The target is a fibronectin type III domain-containing protein from a Chitinophagaceae bacterium.

Target sequence: MKNFLLLLCVIASVAATPNPLKPELLAAKASSSLTPAFQNLHLHKQGRGVKLQWTINEASAVTSFTIESTYEDPGDIYSNWTVKMNIPSDNKRINMCSDVQNIYQGQVYYRITAHTTGGDIVSEPIPLFID

Starting nanobody, numbered sequentially along its chain: QVQLQESGGGLVQAGGSLRLSCAASGTTSIINRMGWYRQAPGKEREFVAAIYYGGITYYADSVKGRFTISRDNAKNTVYLQMNSLKPEDTAVYYCAVILAGQRSSKEDAYWGQGTQVTVSS

This is the structural model for those sequences.
């Protein structure tokens, strides 16, 4: 059988649970919906630089963003990340910036850290190949 | 202080499977990144796999298609499903985590004590 069928069984095997769990589940969902999360994160080469665009829910909880890049393996903690900029939040859900410093040919990865009142949330690394 | 407990190592024949687990305790912070490293005798510790809080995964080329990393955020536990094991997968496997709010560098990682995986031919 296929791997997606196993994933569907894990996800789809969650039959609707009996009533005793509903209030606790609803409270958990309400709590998790207040946590900032990155959405629609992408980047494009534009001119000599890289344009980054991202959406974050719960934007009022975010105090600032840090944008970092690396040309190394983003899954390896021994990889070095370069801070490209620190941006104060203006409480908007849709955010963008341009990185124009030290852009080299090759496979680059960007990540964004949202500094929030509840701690830091780091985005997934986003790849861009620069010719 | 964050403590990491690895389990699931052991001896297995080539072609076999093992599932490693690593449970993190001693923190209320979100664990941003959980990962596995391995060190064979006489070699440097090398990256195996990582998973971010949001679910994105990374694998070393040598294990892609054979190993699967996953996490249970409610239990602060990371898993490594290792299939189609080869003798070259023999190593001590270490769990490593990065908390939210830490710089993602080797100095800020918390490490487990390791679990031995031995793959016989």
């Amino acid at each position: 059988m296929k791997n997606f069928l196993l994933l569907l069984c894990v996800i789809a095997s969650v039959a609707a649970t009996p009533n005793p769990l509903k209030p606790e589940l609803l409270a958990a969902k309400a709590s998790s919906s207040l946590t900032p999360a990155f959405q629609n994160l992408h980047l494009h080469k534009q001119g000599r630089g890289v344009k980054l665009q991202w959406t974050i829910n719960e934007a009022s909880a975010v105090t600032s963003f840090t944008i970092e890049s690396t040309y190394e393996d983003p899954g390896d903690i021994y990889s070095n990340w370069t801070v490209k900029m620190n941006i104060p939040s203006d409480n908007k859900r849709i955010n963008m910036c341009s990185d124009v410093q030290n852009i080299y040919q090759g496979q680059v990865y960007y990540r964004i850290t949202a500094h929030t009142t509840g701690g830091d949330i780091v985005s997934e690394p986003i790849p861009l190949f620069i010719d | 202080q964050v403590q990491l407990q690895e389990s699931g190592g052991g001896l297995v024949q080539a072609g076999g499977s093992l599932r490693l687990s690593c449970a993190a305790s001693g923190t209320t912070s979100i664990i941003n990144r959980m990962g596995w490293y391995r060190q064979a005798p006489g070699k440097e510790r090398e990256f195996v796999a990582a998973i971010y809080y949001g679910g994105i995964t990374y694998y070393a080329d040598s294990v892609k298609g054979r190993f699967t990393i996953s996490r249970d955020n409610a239990k602060n536990t990371v898993y490594l499903q290792m299939n189609s094991l080869k003798p070259e997968d023999t190593a001590v496997y270490y769990c490593a985590v990065i908390l939210a709010g830490q710089r993602s560098s080797k100095e800020d990682a918390y490490w487990g004590q390791g679990t031995q995986v031995t793959v016989s031919s």

Every structure and binding outcome described here is a computational prediction rather than a measurement.

Does Y52Q, in the binder's CDR2, improve on the starting design, whose position on the target is too uncertain to assign any contacts? No, predicted binding declines. The variant has no reliable pose either, so contacts cannot explain the cost of trading an aromatic ring for an amide.

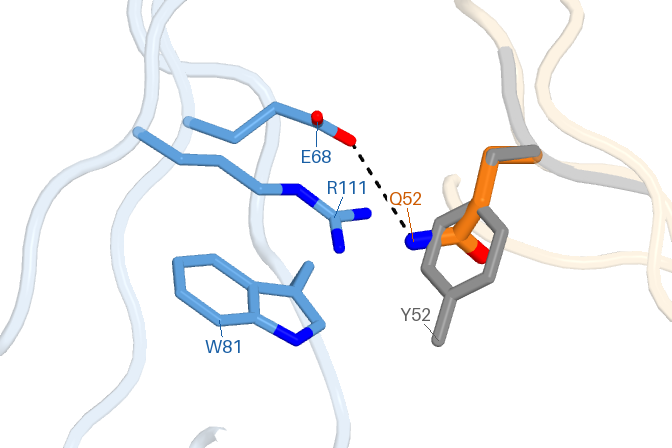
Y52Q is shown with target Glu68, Trp81 and Arg111, the old binder laid onto the new pose, with the old side chain gray, the new one orange and target residues blue. Only one of the repeated predictions is pictured each time, with dashes for its possible hydrogen bonds; the discussion ignores those that don't recur across predictions.

Is Y52L, which puts a branched hydrocarbon at the same position, positive, negative or null for predicted affinity? Negative, most likely. The pose remains unresolved, but the result suggests that hydrophobicity alone cannot replace this tyrosine.

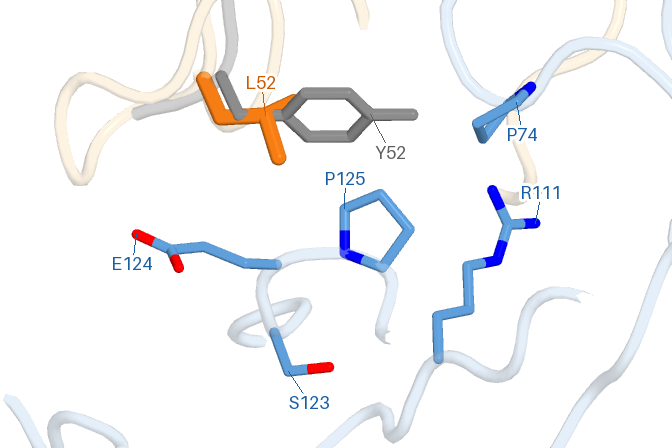
Y52L is shown with target Pro74, Arg111, Glu124 and Pro125.

Is binding impaired by N32G in CDR1 together with A50F in CDR2? Yes, it is predicted to be impaired. Glycine adds flexibility and phenylalanine adds bulk, but with both changed at once and no dependable pose, neither can be singled out.

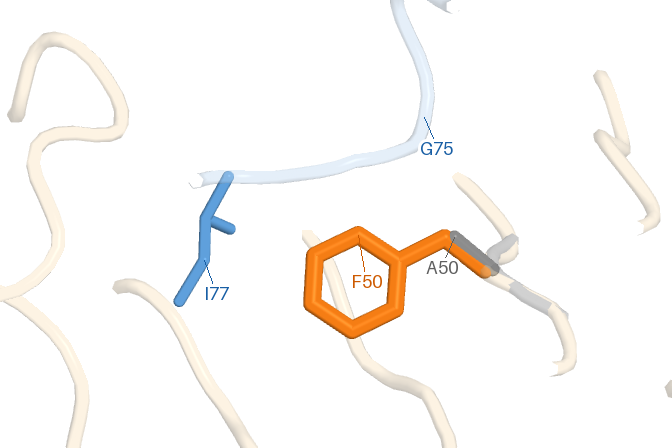
A50F is shown with target Gly75 and Ile77, the old binder laid onto the new pose.

Which label fits S104N, a swap of hydroxyl for amide in CDR3: beneficial, detrimental or neutral? Neutral, according to the prediction. The binder still has no settled placement, and the mutation is not kept.

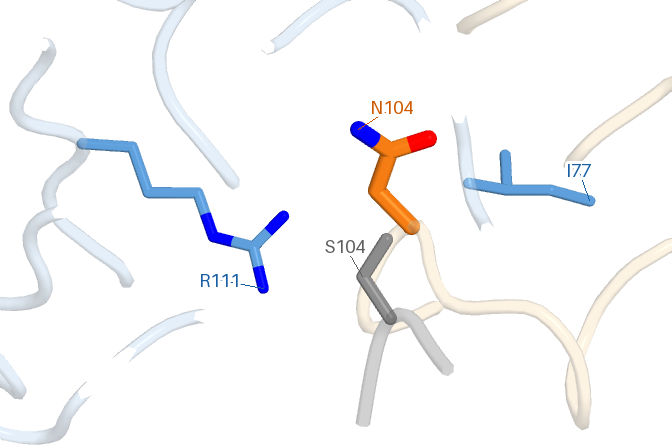
S104N is shown with target Ile77 and Arg111.

Does Y52R, paired with A100S in CDR3, make the binder less effective? Yes, it is expected to bind less well. No trustworthy pose emerges. The result fits a preference for tyrosine at position 52, although A100S may contribute.

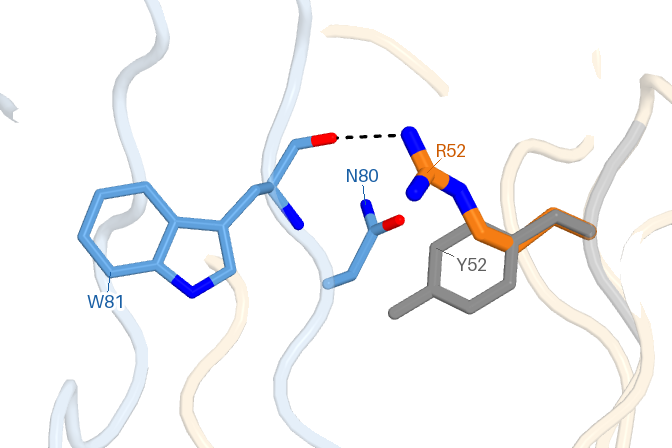
Y52R is shown with target Asn80 and Trp81, the old binder laid onto the new pose.

Does K106T, which removes a positive charge from CDR3, improve on the starting design? No, computed binding declines. The placement stays uncertain, leaving no contacts to explain the loss.

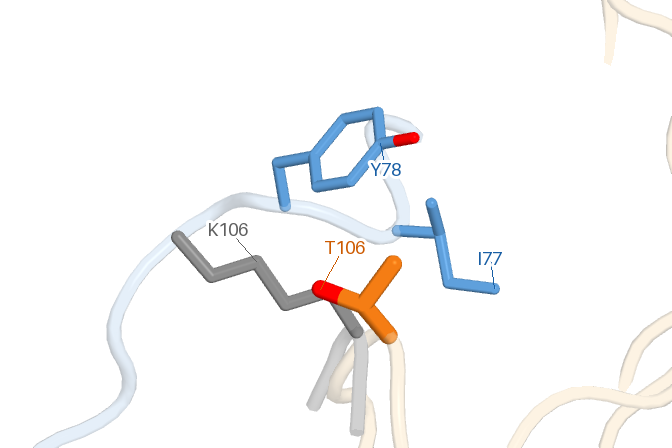
K106T is shown with target Ile77 and Tyr78.

How does K106Y, an aromatic replacement for the same lysine, rate for predicted affinity? Negative, most likely, again without a reliable pose. Since threonine and tyrosine both fall short, lysine's charge or flexibility may be useful here.

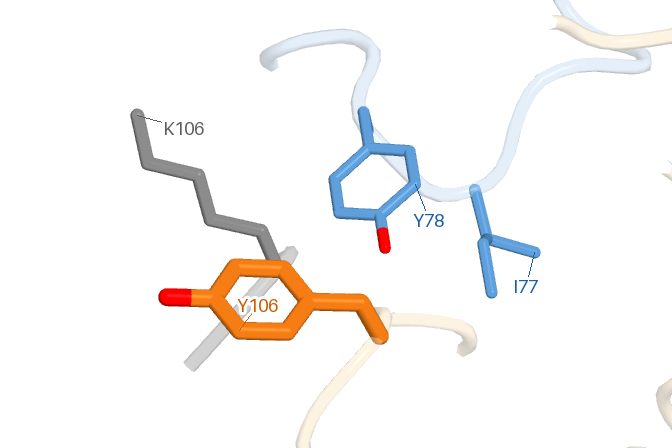
K106Y is shown with target Ile77 and Tyr78.

Is binding impaired by I30M, which gives CDR1 an unbranched hydrophobic side chain in place of a branched one? Not at all; predicted binding is enhanced, and this becomes the best design so far. The binder now adopts a defined pose, yet Met30 makes no consistent contact with the target. Any explanation is therefore indirect, perhaps a change in how the loop sits.

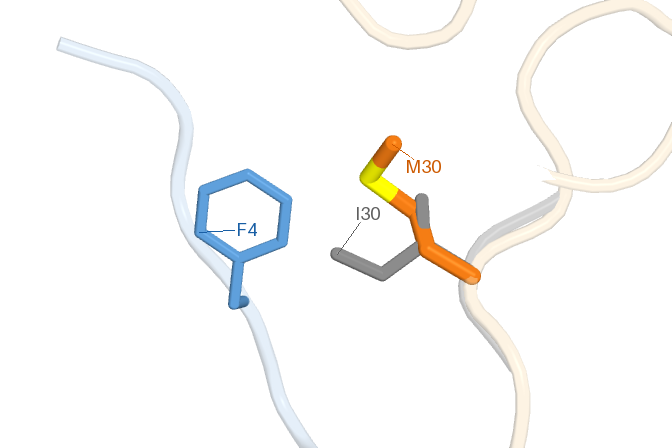
I30M is shown with target Phe4, the old binder laid onto the new pose.

With I30M carried forward, Tyr58 in CDR2 rests against target Pro74, Gly75 and Pro125. Is Y58K beneficial, detrimental or neutral? Strongly detrimental in the prediction, and the defined pose is lost. Proline rings and the exposed backbone of glycine suit a flat aromatic partner, a role that a flexible, charged lysine probably fills poorly.

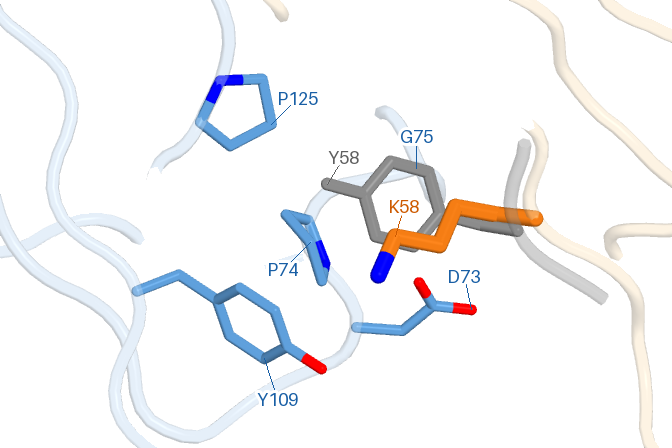
Y58K is shown with target Asp73, Pro74, Gly75, Tyr109 and Pro125.

Gly54 in CDR2 hydrogen bonds through its backbone to target Glu124. Does G54S make the binder less effective? No, it is predicted to bind far more effectively, and G54S joins I30M in the best design so far.

Ser54 keeps the backbone bond and adds one from its hydroxyl to the same glutamate. The pose shifts: the backbones of binder Tyr53 and Arg103 gain hydrogen bonds to target Glu124 and Arg111, respectively, while binder Arg33 stops leaning on target Ile77. The short serine plausibly completes a cradle of hydrogen bond donors around the Glu124 carboxylate.

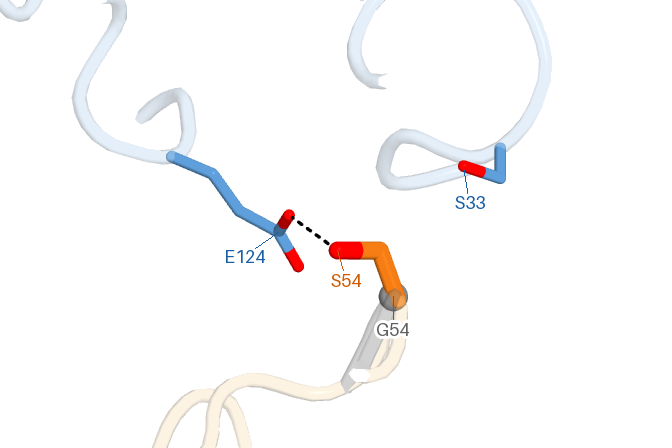
G54S is shown with target Ser33 and Glu124, the old binder laid onto the new pose.

In CDR3, Arg103 forms a salt bridge with target Glu68 and a backbone hydrogen bond to target Arg111, whose positive charge lies close to its own. Neighboring Ser104 only grazes target Ile77 and Arg111. Do R103Y and S104F together improve on the best design so far? No, predicted binding declines sharply.

Tyr103 hydrogen bonds to target Arg111 and lies against Val122, while Phe104 just brushes Arg111. In the shifted pose, binder Arg33 regains contact with target Ile77, but binder Ile98 loses it, and Tyr53 loses its bond to target Glu124. Giving up the salt bridge may outweigh any relief from repulsion, though the bulk of Phe104 could also matter.

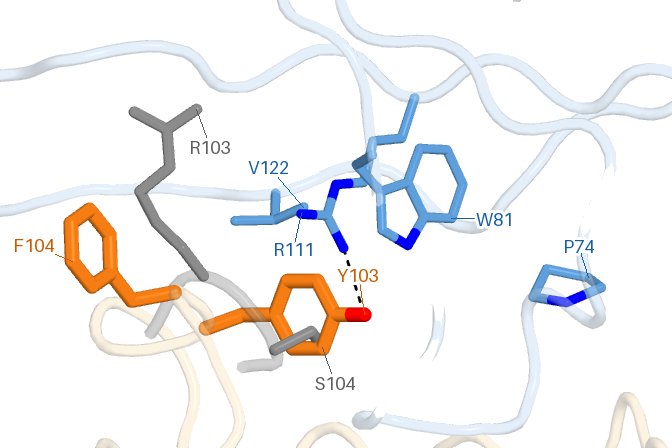
R103Y and S104F are shown with target Pro74, Trp81, Arg111 and Val122, the old binder laid onto the new pose.

Binder Ser54 holds target Glu124 through both backbone and side chain. Is S54N positive, negative or null for predicted affinity? Negative, most likely, and by a wide margin. The binder no longer settles into a clear pose. Asparagine can also donate hydrogen bonds, so serine's size and geometry seem to matter beyond its polarity.

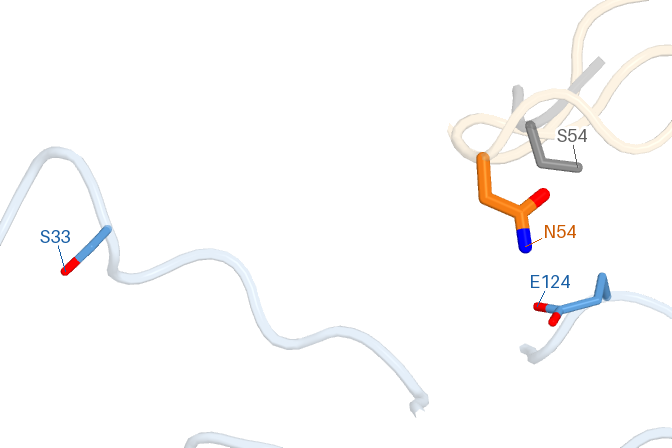
S54N is shown with target Ser33 and Glu124.

Is binding impaired by S54K with S104V, replacing both the serine that holds target Glu124 and the one that skims target Ile77 and Arg111? Yes, modelled binding is severely impaired.

Lys54 keeps the backbone bond to Glu124, lies along that residue and hydrogen bonds to the backbone of target Phe38. Binder Val104 and Lys106 gain backbone bonds to target Arg111 and Ile77, respectively, but Tyr53 and Arg103 lose theirs to target Glu124 and Arg111. Although the mutations are not separated, a likely lesson is that an opposite charge need not replace a well-placed hydroxyl.

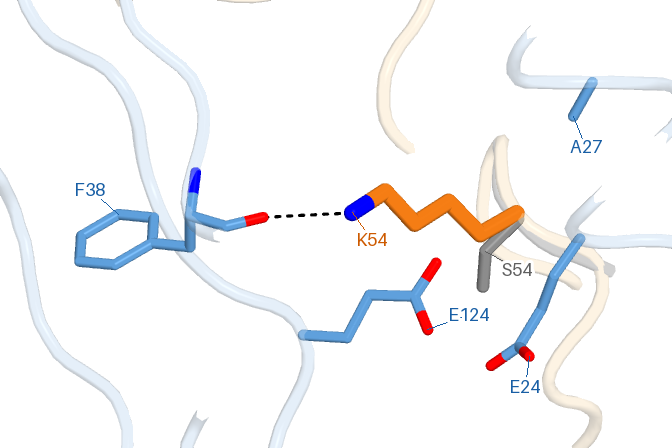
S54K is shown with target Glu24, Ala27, Phe38 and Glu124, the old binder laid onto the new pose.

Arg33 in CDR1 hydrogen bonds to the backbone of target Pro74 and Gly75, while Ile56 in CDR2 scarcely reaches target Glu124. Is R33Q with I56Q beneficial, detrimental or neutral? Beneficial for predicted binding, so both are carried forward with I30M and G54S.

Gln33 keeps only the Gly75 bond, and Gln56 stays at the fringe of Glu124. Binder framework residue Tyr37 trades a hydrogen bond to target Asp76 for one to the Gly75 backbone. Binder Arg103 now lies against target Arg111 but loses its backbone bond to it, and Tyr58 leaves target Pro125. The smaller, neutral Gln33 may let the target loop sit more comfortably, but either mutation could supply the gain.

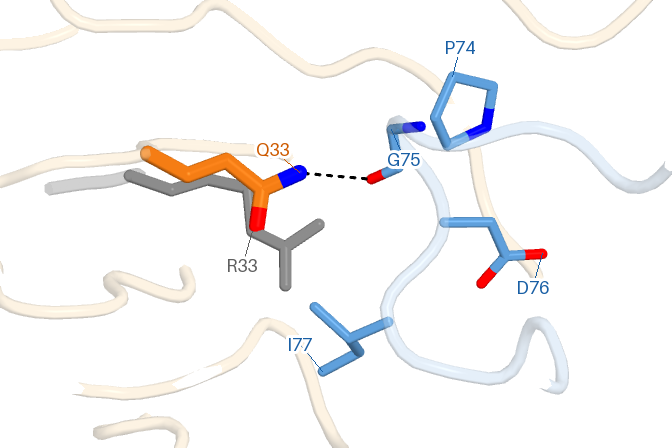
R33Q is shown with target Pro74, Gly75, Asp76 and Ile77.

Binder Tyr52 hydrogen bonds to the backbone of target Pro74 and presses against Glu124 and Pro125, while Ser105 in CDR3 has only glancing contact with target Ile77. Do Y52S and S105F make the binder less effective? Yes, far less effective in the prediction, and the pose becomes uncertain. Serine is probably too short to bridge these two stretches of the target, though Phe105 may share the blame.

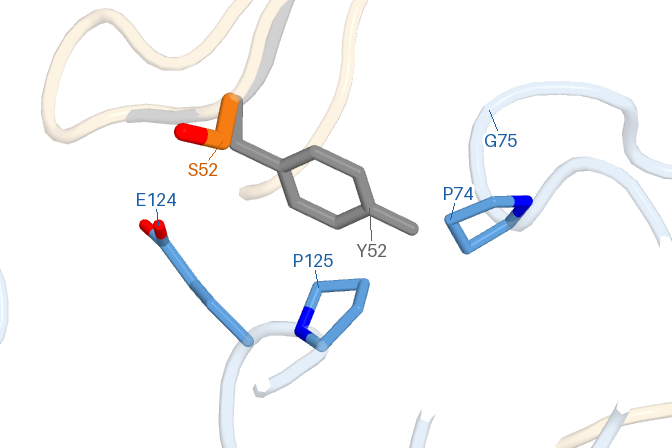
Y52S is shown with target Pro74, Gly75, Glu124 and Pro125, the variant laid onto the earlier design's pose.

Gly101 in CDR3 lightly meets target Asp120, Ile121 and Val122. Does G101H, combined with Y52R at the bridging tyrosine, improve on the best design so far? No, computed binding declines steeply.

His101 rests on target Asp120. Arg52 still lies against target Glu124 and Pro125 and forms a salt bridge with the glutamate, but the bond to Pro74 is gone. Binder Tyr53 and Ser54 lose their backbone bonds to Glu124, and Tyr37 loses its bond to target Gly75. The salt bridge may come at the expense of a better hydrogen bond network, although the effect of G101H is not isolated.

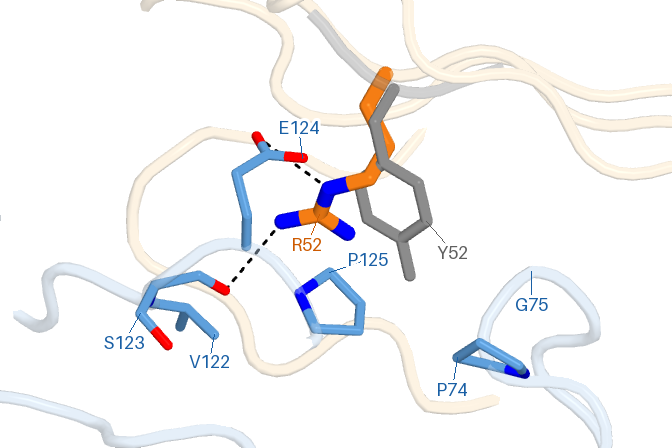
Y52R is shown with target Pro74, Gly75, Glu124 and Pro125.

Binder Tyr58 now sits against target Pro74, Gly75 and Tyr109. How does Y58R rate for predicted affinity? Strongly negative, most likely.

Arg58 keeps those neighbors and adds a salt bridge to target Asp73 and a hydrogen bond to Tyr109. Binder Tyr52 also gains a bond to the target's Gly75 backbone, and Gln56 gains one to target Glu124. These contacts do not explain the loss. Since lysine also fares badly here, the patch probably prefers a rigid aromatic ring to a flexible cation that is costly to strip of water.

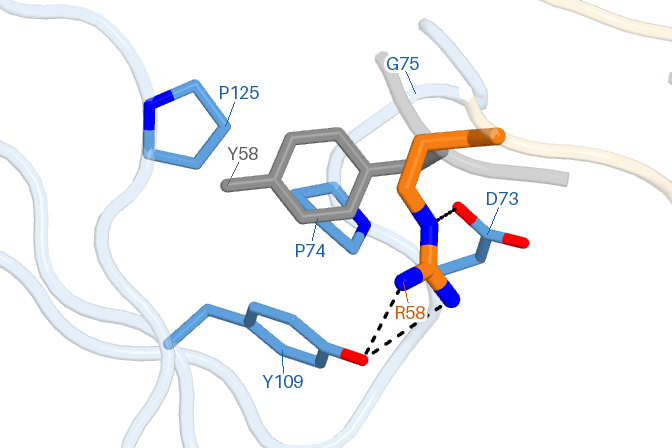
Y58R is shown with target Asp73, Pro74, Gly75, Tyr109 and Pro125.

The best design overall carries I30M, R33Q, G54S and I56Q. It is predicted to bind far better than the starting nanobody, with a confidently modelled interface.

Final sequence: QVQLQESGGGLVQAGGSLRLSCAASGTTSMINQMGWYRQAPGKEREFVAAIYYSGQTYYADSVKGRFTISRDNAKNTVYLQMNSLKPEDTAVYYCAVILAGQRSSKEDAYWGQGTQVTVSS

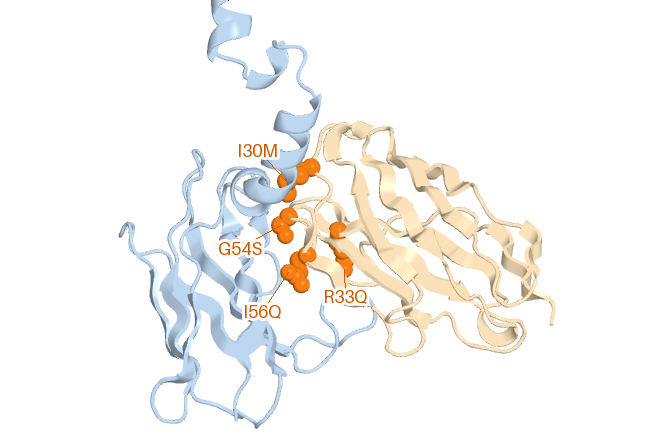
The final complex is shown with the target pale blue, the binder pale orange and the side chains that differ from the start as orange spheres.

The predictions favor a binder that grips both the target loop from Asp73 to Tyr78 and the target's Glu124 and Pro125. CDR2 links these sites, with Tyr52 spanning them, aromatic Tyr58 covering target Pro74, Gly75 and Tyr109, and the small hydroxyl of Ser54 joining its own backbone and that of Tyr53 around Glu124. In CDR1 they favor methionine at 30, despite its lack of steady contact, and glutamine at 33, which bonds to the target's Gly75 backbone but is tested only alongside Gln56.

The rest of the target loop meets mainly aromatic and hydrophobic binder residues: Tyr37, Phe47 and Trp111 from the framework, plus Ala50 and Ile98. Their roles are inferred from contacts, since none is mutated alone. In CDR3, the favored design keeps Lys106 against target Ile77 and Tyr78, and positive Arg103 paired with target Glu68.

The predictions argue against replacing binder Tyr52, placing a positive side chain at 58, going larger than serine at 54, or exchanging Lys106 for threonine or tyrosine. New aromatic rings elsewhere in CDR3 also fare poorly, though they appear only in paired mutations. On this surface, preserving aromatic packing and the hydrogen bonds around target Glu124 is expected to serve better than adding salt bridges.